Student: What is the target, and where is its site?

Tutor: It is a putative pterin-4-alpha-carbinolamine dehydratase from Ulvibacterium, possibly just one domain. The site is largely helical and includes the chain's C-terminus. All structures and binding changes here are computed, not experimentally observed.

Student: The target sequence is: MEKLSERTITERLEKFERWQYKDGAIEANFTFKDFREAFSMMTHIAFECEAHNHHPDWTNVYNSLKIRLNTHDAGGVTEKDFQLAHSIEEIIL

The starting nanobody, numbered sequentially, is: QVQLQESGGGLVQAGGSLRLSCAASGSFDFIVRDDWDRQAPGKQRELVATINILNNTRYADSVKGRFTISRDNAKNTVYLQMNSLKPEDTAVYYCNARIFGAGLRPGDYWGQGTQVTVSS

Backbone model:
Amino acid sequence: MEKLSERTITERLEKFERWQYKDGAIEANFTFKDFREAFSMMTHIAFECEAHNHHPDWTNVYNSLKIRLNTHDAGGVTEKDFQLAHSIEEIIL
Amino acid sequence: QVQLQESGGGLVQAGGSLRLSCAASGSFDFIVRDDWDRQAPGKQRELVATINILNNTRYADSVKGRFTISRDNAKNTVYLQMNSLKPEDTAVYYCNARIFGAGLRPGDYWGQGTQVTVSS
Repeated sequence: MEKLSERTITERLEKFERWQYKDGAIEANFTFKDFREAFSMMTHIAFECEAHNHHPDWTNVYNSLKIRLNTHDAGGVTEKDFQLAHSIEEIIL
Repeated sequence: QVQLQESGGGLVQAGGSLRLSCAASGSFDFIVRDDWDRQAPGKQRELVATINILNNTRYADSVKGRFTISRDNAKNTVYLQMNSLKPEDTAVYYCNARIFGAGLRPGDYWGQGTQVTVSS
């Protein structure tokens, strides 16, 4: 899987309003009602990550979840990152 | 094995209401997302409504304010309440769910569809 050019990443992100390209990754921040909802959502996203065999670098603080996606072996953002981002968006809404 | 079965379709006059149901059966652990899609003759399938595990919902612009998606987790059933129906709502309605379980292939599961026909 080859990394995408920054132009391609920018074009793809036009459909991902909550995501931005930052420091070699695509990144989104999500806010939930409370910790219970954030952690419950993380648990369900974890099953999607296993189904994709692709896993985020993510940080949860109380009701906040930051998700960063890149493909370490490719040295950047690939189609795998966008495929997982799409699945995450379909779950979170 | 998991099966989705739609029901509640039929013929209704414009301005009328219908309630669609989608029951999930079989062996599975949980559903992360449920959708209602529709496909009119000669048209592409389109997303109508979606509901996630937190009961957050999204709707197509064409149905906002008229349709409501809801879920009964005890029955593994998702509903689509369709009010103020218009002839342009005529389509086959499909339920779709993202389902996980031990021994299941991860992915989307689809019902066979139920016909909704709105006469003018």

Edited residues are the binder's, and the partners they contact are the target's. What about T50M+N52F+I53F+R98Y? In CDR2, Thr50 touches Leu93, Asn52 hydrogen-bonds to the Ile91 and Ile92 backbone, and Ile53 meets Met41 and His44. CDR3's Arg98 salt-bridges Glu48.

Tutor: This ranks worse than the start and has no reliable placement. Phenylalanine cannot reproduce Asn52's hydrogen bonds, which may contribute.

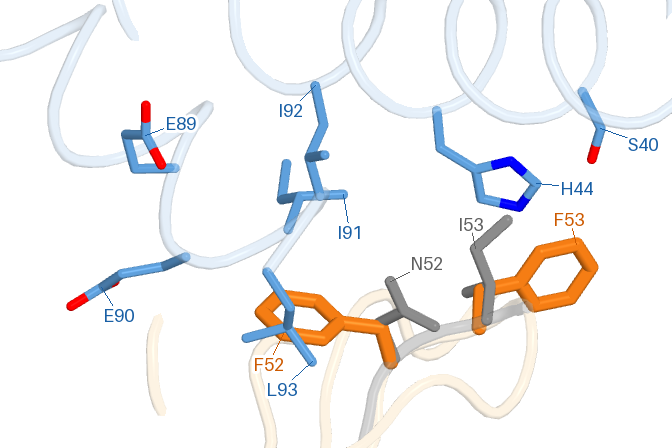
N52F and I53F overlaid on the earlier pose near target His44 and Ile91, with old side chains gray, new ones orange and target residues blue. Here and below, any dashes link polar atoms that lie close in one sampled model; a bond that most other predictions lack is treated as absent in the text.

Student: And T50L+L54F+R58S+F100S? Thr50 and Arg58 contact Leu93, Leu54 lies against target Phe32, Glu37 and Met41, and Phe100 covers Phe47 and Glu48.

Tutor: The predicted effect is negative. The pose is uncertain, though serine probably fills too little of the space Arg58 and Phe100 occupy.

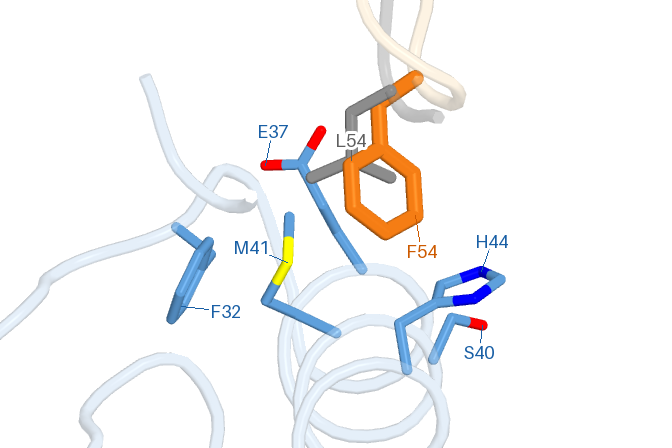
L54F beside target Phe32, Glu37 and Met41.

Student: What about V32S+I53P+L54I? CDR1's Val32 touches His44, Ile53 meets Met41 and His44, and Leu54 sits by Met41.

Tutor: It ranks far better and becomes the current lead. Ser32 hydrogen-bonds to His44, Pro53 and Ile54 keep their predecessors' partners, and binder Asn56 now rests against Leu93. The polar bond and a stiffer CDR2 could both help, but the credit cannot be divided.

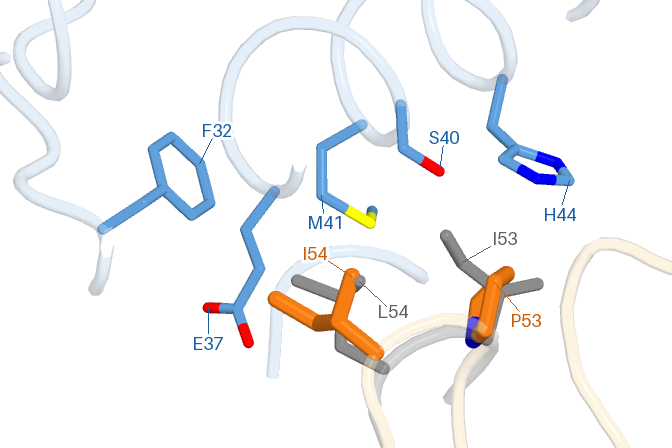
L54I and I53P near target Phe32, Met41 and His44.

Student: Next, F28I+F30L+N56K+L104G? Phe30 leans on His44 and Phe47, and Asn56 bonds to Ile92's backbone. Phe28 and Leu104 lack steady partners.

Tutor: The predicted effect is positive, making this the current lead. Leu30 keeps both partners, Lys56 bonds to Leu93's backbone, and binder Arg33 gains a bond to Glu90's backbone. That anchoring may outweigh losing Ser32's hydrogen bond and placing lysine near the target's positive Arg18.

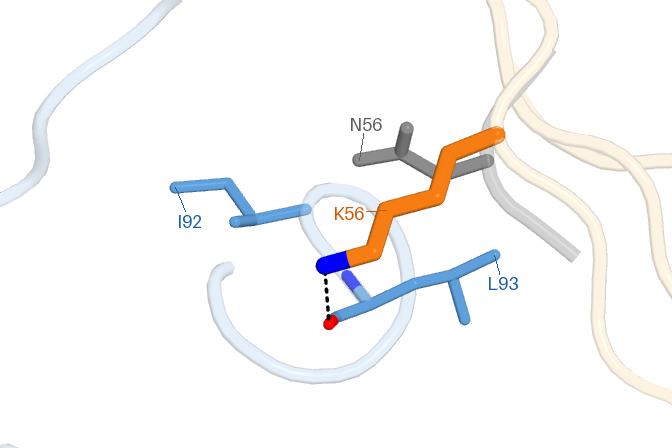
N56K beside target Ile92 and Leu93.

Student: How does N52Q+P53W+I54V+F100L fare? Asn52 holds the target backbone, Pro53 touches His44, Ile54 Met41, and Phe100 Phe47.

Tutor: It ranks far worse, without a dependable pose. Glutamine's amide may reach too far for Asn52's bonds, and tryptophan may crowd the helix.

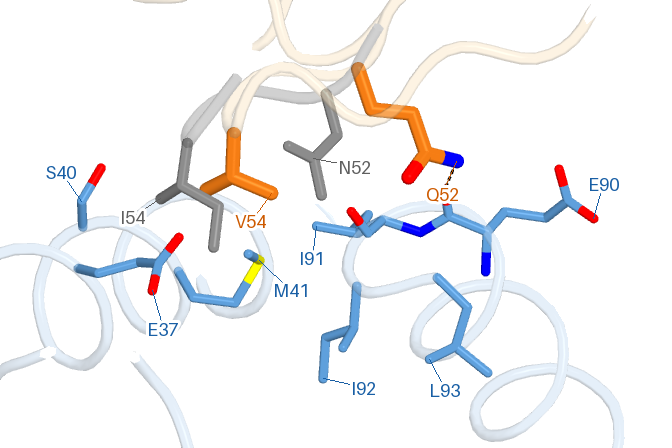
N52Q and I54V near target Met41, Ile91 and Ile92.

Student: And I31T+P53I+F100V+P106S? Ile31 grazes His44, Pro53 rests on it, Phe100 covers Phe47 and Glu48, and Pro106 meets Ala51.

Tutor: The predicted effect is strongly negative. Ile53 adds contact with Ser40 and Met41, but Val100 loses Glu48, Ser106 only brushes the target, and Arg33's backbone bond goes. Thinner CDR3 packing and the loss of proline's rigidity are plausible costs.

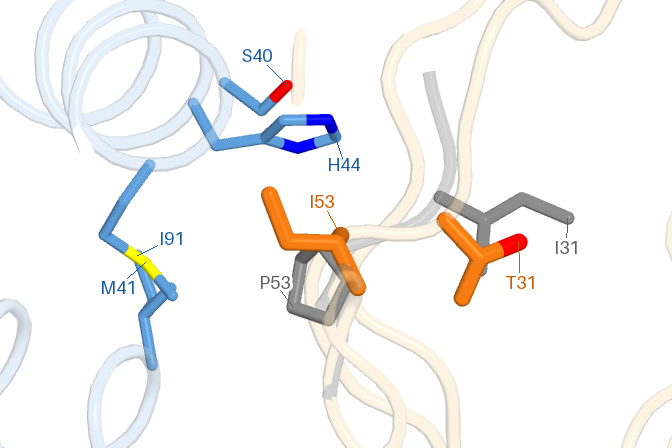
P53I and I31T near target Ser40, Met41 and His44.

Student: What of S32L+R33K+T50S+I54L? Ser32 touches His44, Arg33 both hydrogen-bonds and salt-bridges to Glu90, Thr50 meets Leu93, and Ile54 Met41.

Tutor: This one ranks worse. Leu32 reaches Glu48 and Ile91 too, while Ser50 and Leu54 keep the same partners. Lys33 retains the salt bridge but loses the backbone bond, and binder Asp35 nears the like-charged Glu90. Those polar changes may explain it.

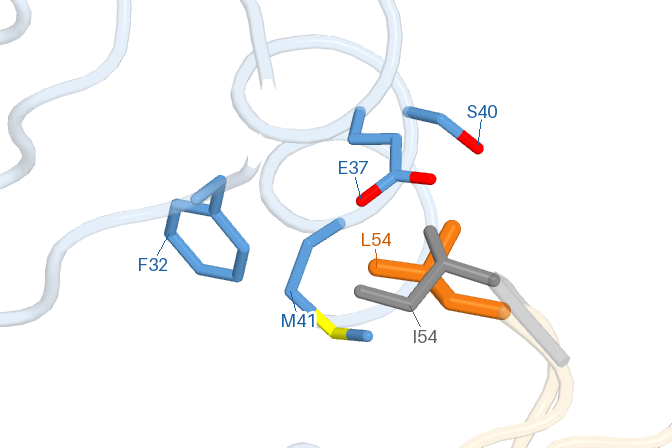
I54L beside target Phe32, Glu37 and Met41.

Student: Then R98I+F100Y+P106V, all in CDR3? Arg98 pairs with Glu48, Phe100 covers Phe47 and Glu48, and Pro106 touches Ala51.

Tutor: The predicted effect is about neutral, so the current lead stays. Arg98's and Arg33's salt bridges and the Ala51 contact disappear. However, Tyr100 hydrogen-bonds to Glu48 and binder Arg105 salt-bridges it, which may compensate.

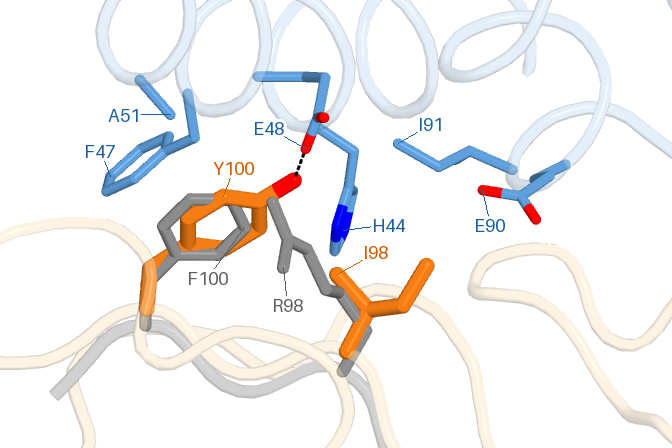
F100Y and R98I near target Phe47 and Glu48.

Student: What about N52M+I54Y+R98N+F100M? Asn52 bonds to the target backbone, Ile54 meets Met41, and Arg98 and Phe100 engage Glu48.

Tutor: It ranks far worse, and its position is unresolved. Methionine lacks Asn52's amide, and tyrosine may be too bulky at 54.

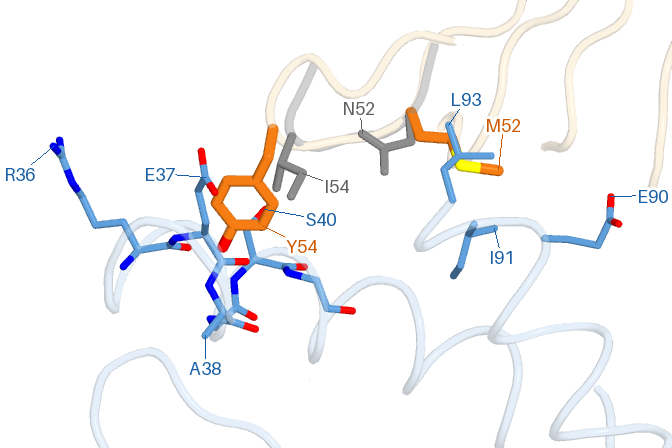
I54Y and N52M overlaid on the earlier pose near target Glu37, Met41 and Ile91.

Student: And S32L+N52I+F100Y? The old residues contact His44, the Ile91 and Ile92 backbone, and Phe47 with Glu48, respectively.

Tutor: The predicted effect is heavily negative, with no trustworthy pose. Leu32 and Tyr100 each appear in earlier variants that dock, so suspicion falls on losing Asn52.

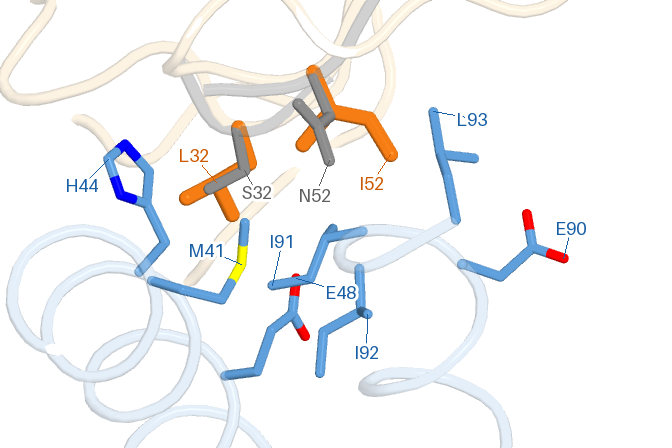
N52I and S32L overlaid on the earlier pose near target His44, Ile91 and Ile92.

Student: How about T50Y+P53L+I54L? Thr50 touches Leu93, Pro53 His44, and Ile54 target Phe32, Glu37 and Met41.

Tutor: This ranks far worse and cannot be placed reliably. Every larger residue tried at 50 accompanies an uncertain pose, whereas serine keeps the contact, suggesting limited room.

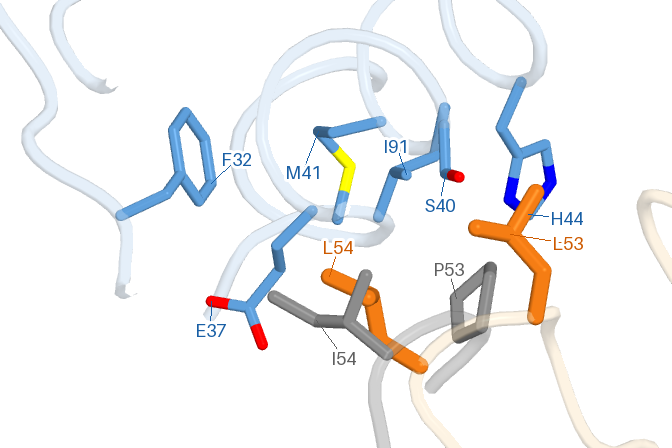
I54L and P53L near target Phe32, Met41 and His44.

Student: What about D29L+D34M+G103D+D108N? Asp29 skims Phe47, and the others have no lasting contact.

Tutor: It ranks better and is now the current lead. Leu29 settles against Phe47, and Ser32 regains its His44 bond. Leucine should suit an aromatic ring better than aspartate does. Reduced negative charge may also help near this acidic site, though the other edited positions still have no steady partner.

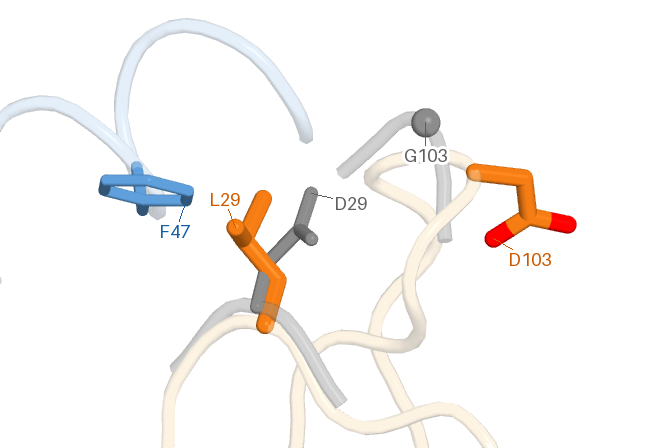
D29L and G103D with target Phe47.

Student: And R33V+N52Y+I54Y+F100G? Arg33 holds Glu90, Asn52 the neighboring backbone, Ile54 Met41, and Phe100 Phe47.

Tutor: A large negative effect is predicted, and no clear pose emerges. Removing polar anchors and an aromatic ring together probably costs too much.

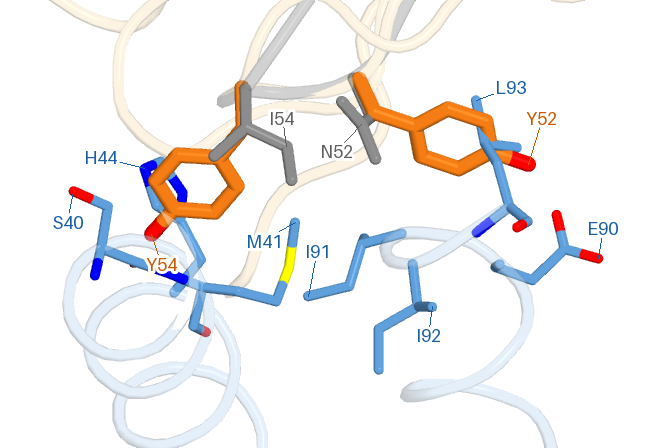
I54Y and N52Y overlaid on the earlier pose near target Met41, Ile91 and Ile92.

Student: Then L29G+I31Y+I54L? Leu29 lies on Phe47, Ile31 grazes His44, and Ile54 meets Met41.

Tutor: The variant ranks far worse. Gly29 loses Phe47, while Tyr31 and Leu54 add nothing. Leu30 leaves His44, Pro53 leaves Met41, and Arg98 replaces Arg33 in salt-bridging Glu90. Looser packing along the helix is a likely cause.

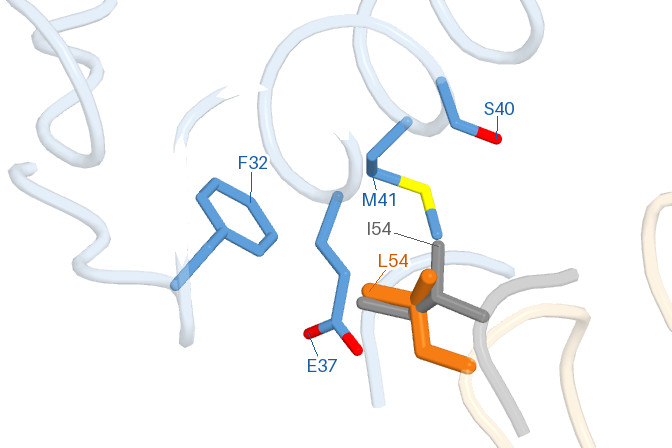
I54L beside target Phe32, Ser40 and Met41.

Student: What of L29R+L30F+R33Y+R58P? Both leucines touch Phe47, Arg33 holds Glu90, and Arg58 bonds to Leu93's backbone.

Tutor: The predicted effect is sharply negative, and the docking is doubtful. Tyrosine cannot form Arg33's salt bridge, and proline cannot donate Arg58's hydrogen bond, so the C-terminal grip may suffer.

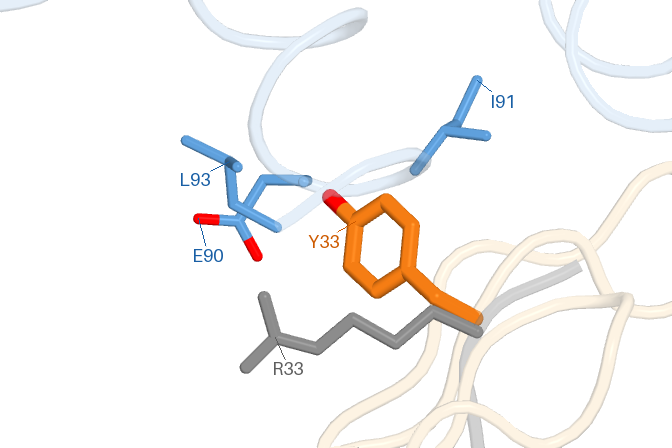
R33Y near target Glu90, Ile91 and Leu93.

Student: And L30V+R33K+I54M+R98N? Leu30 touches His44 and Phe47, Ile54 target Phe32, Glu37 and Met41, and the arginines pair with Glu90 and Glu48.

Tutor: It ranks far worse. Val30 loses His44, Met54 touches only Glu37 and Ser40, and both salt bridges vanish. Losing nonpolar packing and charge pairing together probably explains the drop.

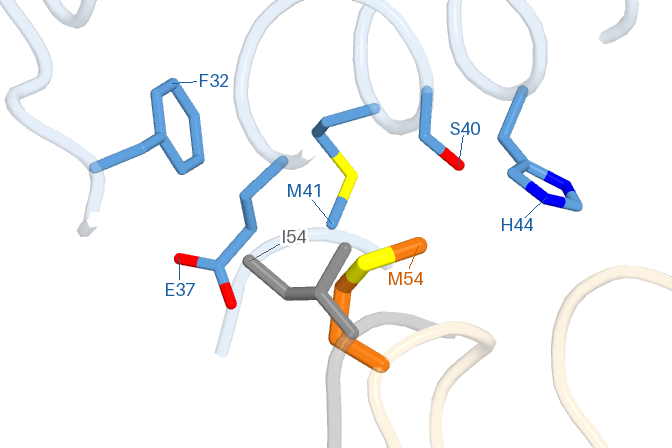
I54M near target Phe32, Glu37, Ser40 and Met41.

Student: Which design is best overall?

Tutor: The one combining V32S+I53P+L54I, F28I+F30L+N56K+L104G and D29L+D34M+G103D+D108N. It ranks far better than the start, with a confidently predicted interface: QVQLQESGGGLVQAGGSLRLSCAASGSILLISRMDWDRQAPGKQRELVATINPINKTRYADSVKGRFTISRDNAKNTVYLQMNSLKPEDTAVYYCNARIFGADGRPGNYWGQGTQVTVSS

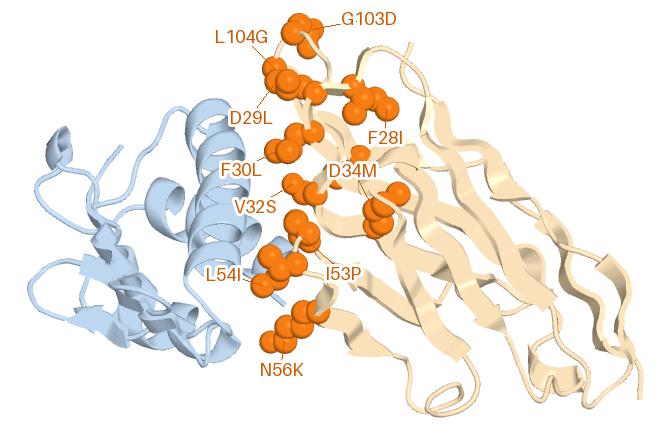
The final complex, with the target pale blue, the binder pale orange and side chains differing from the start as orange spheres.

Student: So what does this target want from a binder?

Tutor: The predictions favor nonpolar cover along its helix: binder Leu29, Leu30 and Phe100 against target Phe47, Pro53 against Met41 and His44, and Ile54 against Phe32 and Met41. Binder Ser32 adds a hydrogen bond to His44.

At the target's C-terminus, they favor hydrogen-bond donors for the backbone, namely Asn52, Lys56 and Arg58, alongside a small residue at 50. Every variant replacing Asn52 loses its pose. Arg33 suits Glu90, while Glu48 seems to accept polar partners other than Arg98.

They disfavor bulk at binder positions 50 and 54, replacing Pro53 or Arg33, and small side chains facing Phe47. Since the edits come in groups, each single-position preference remains an inference.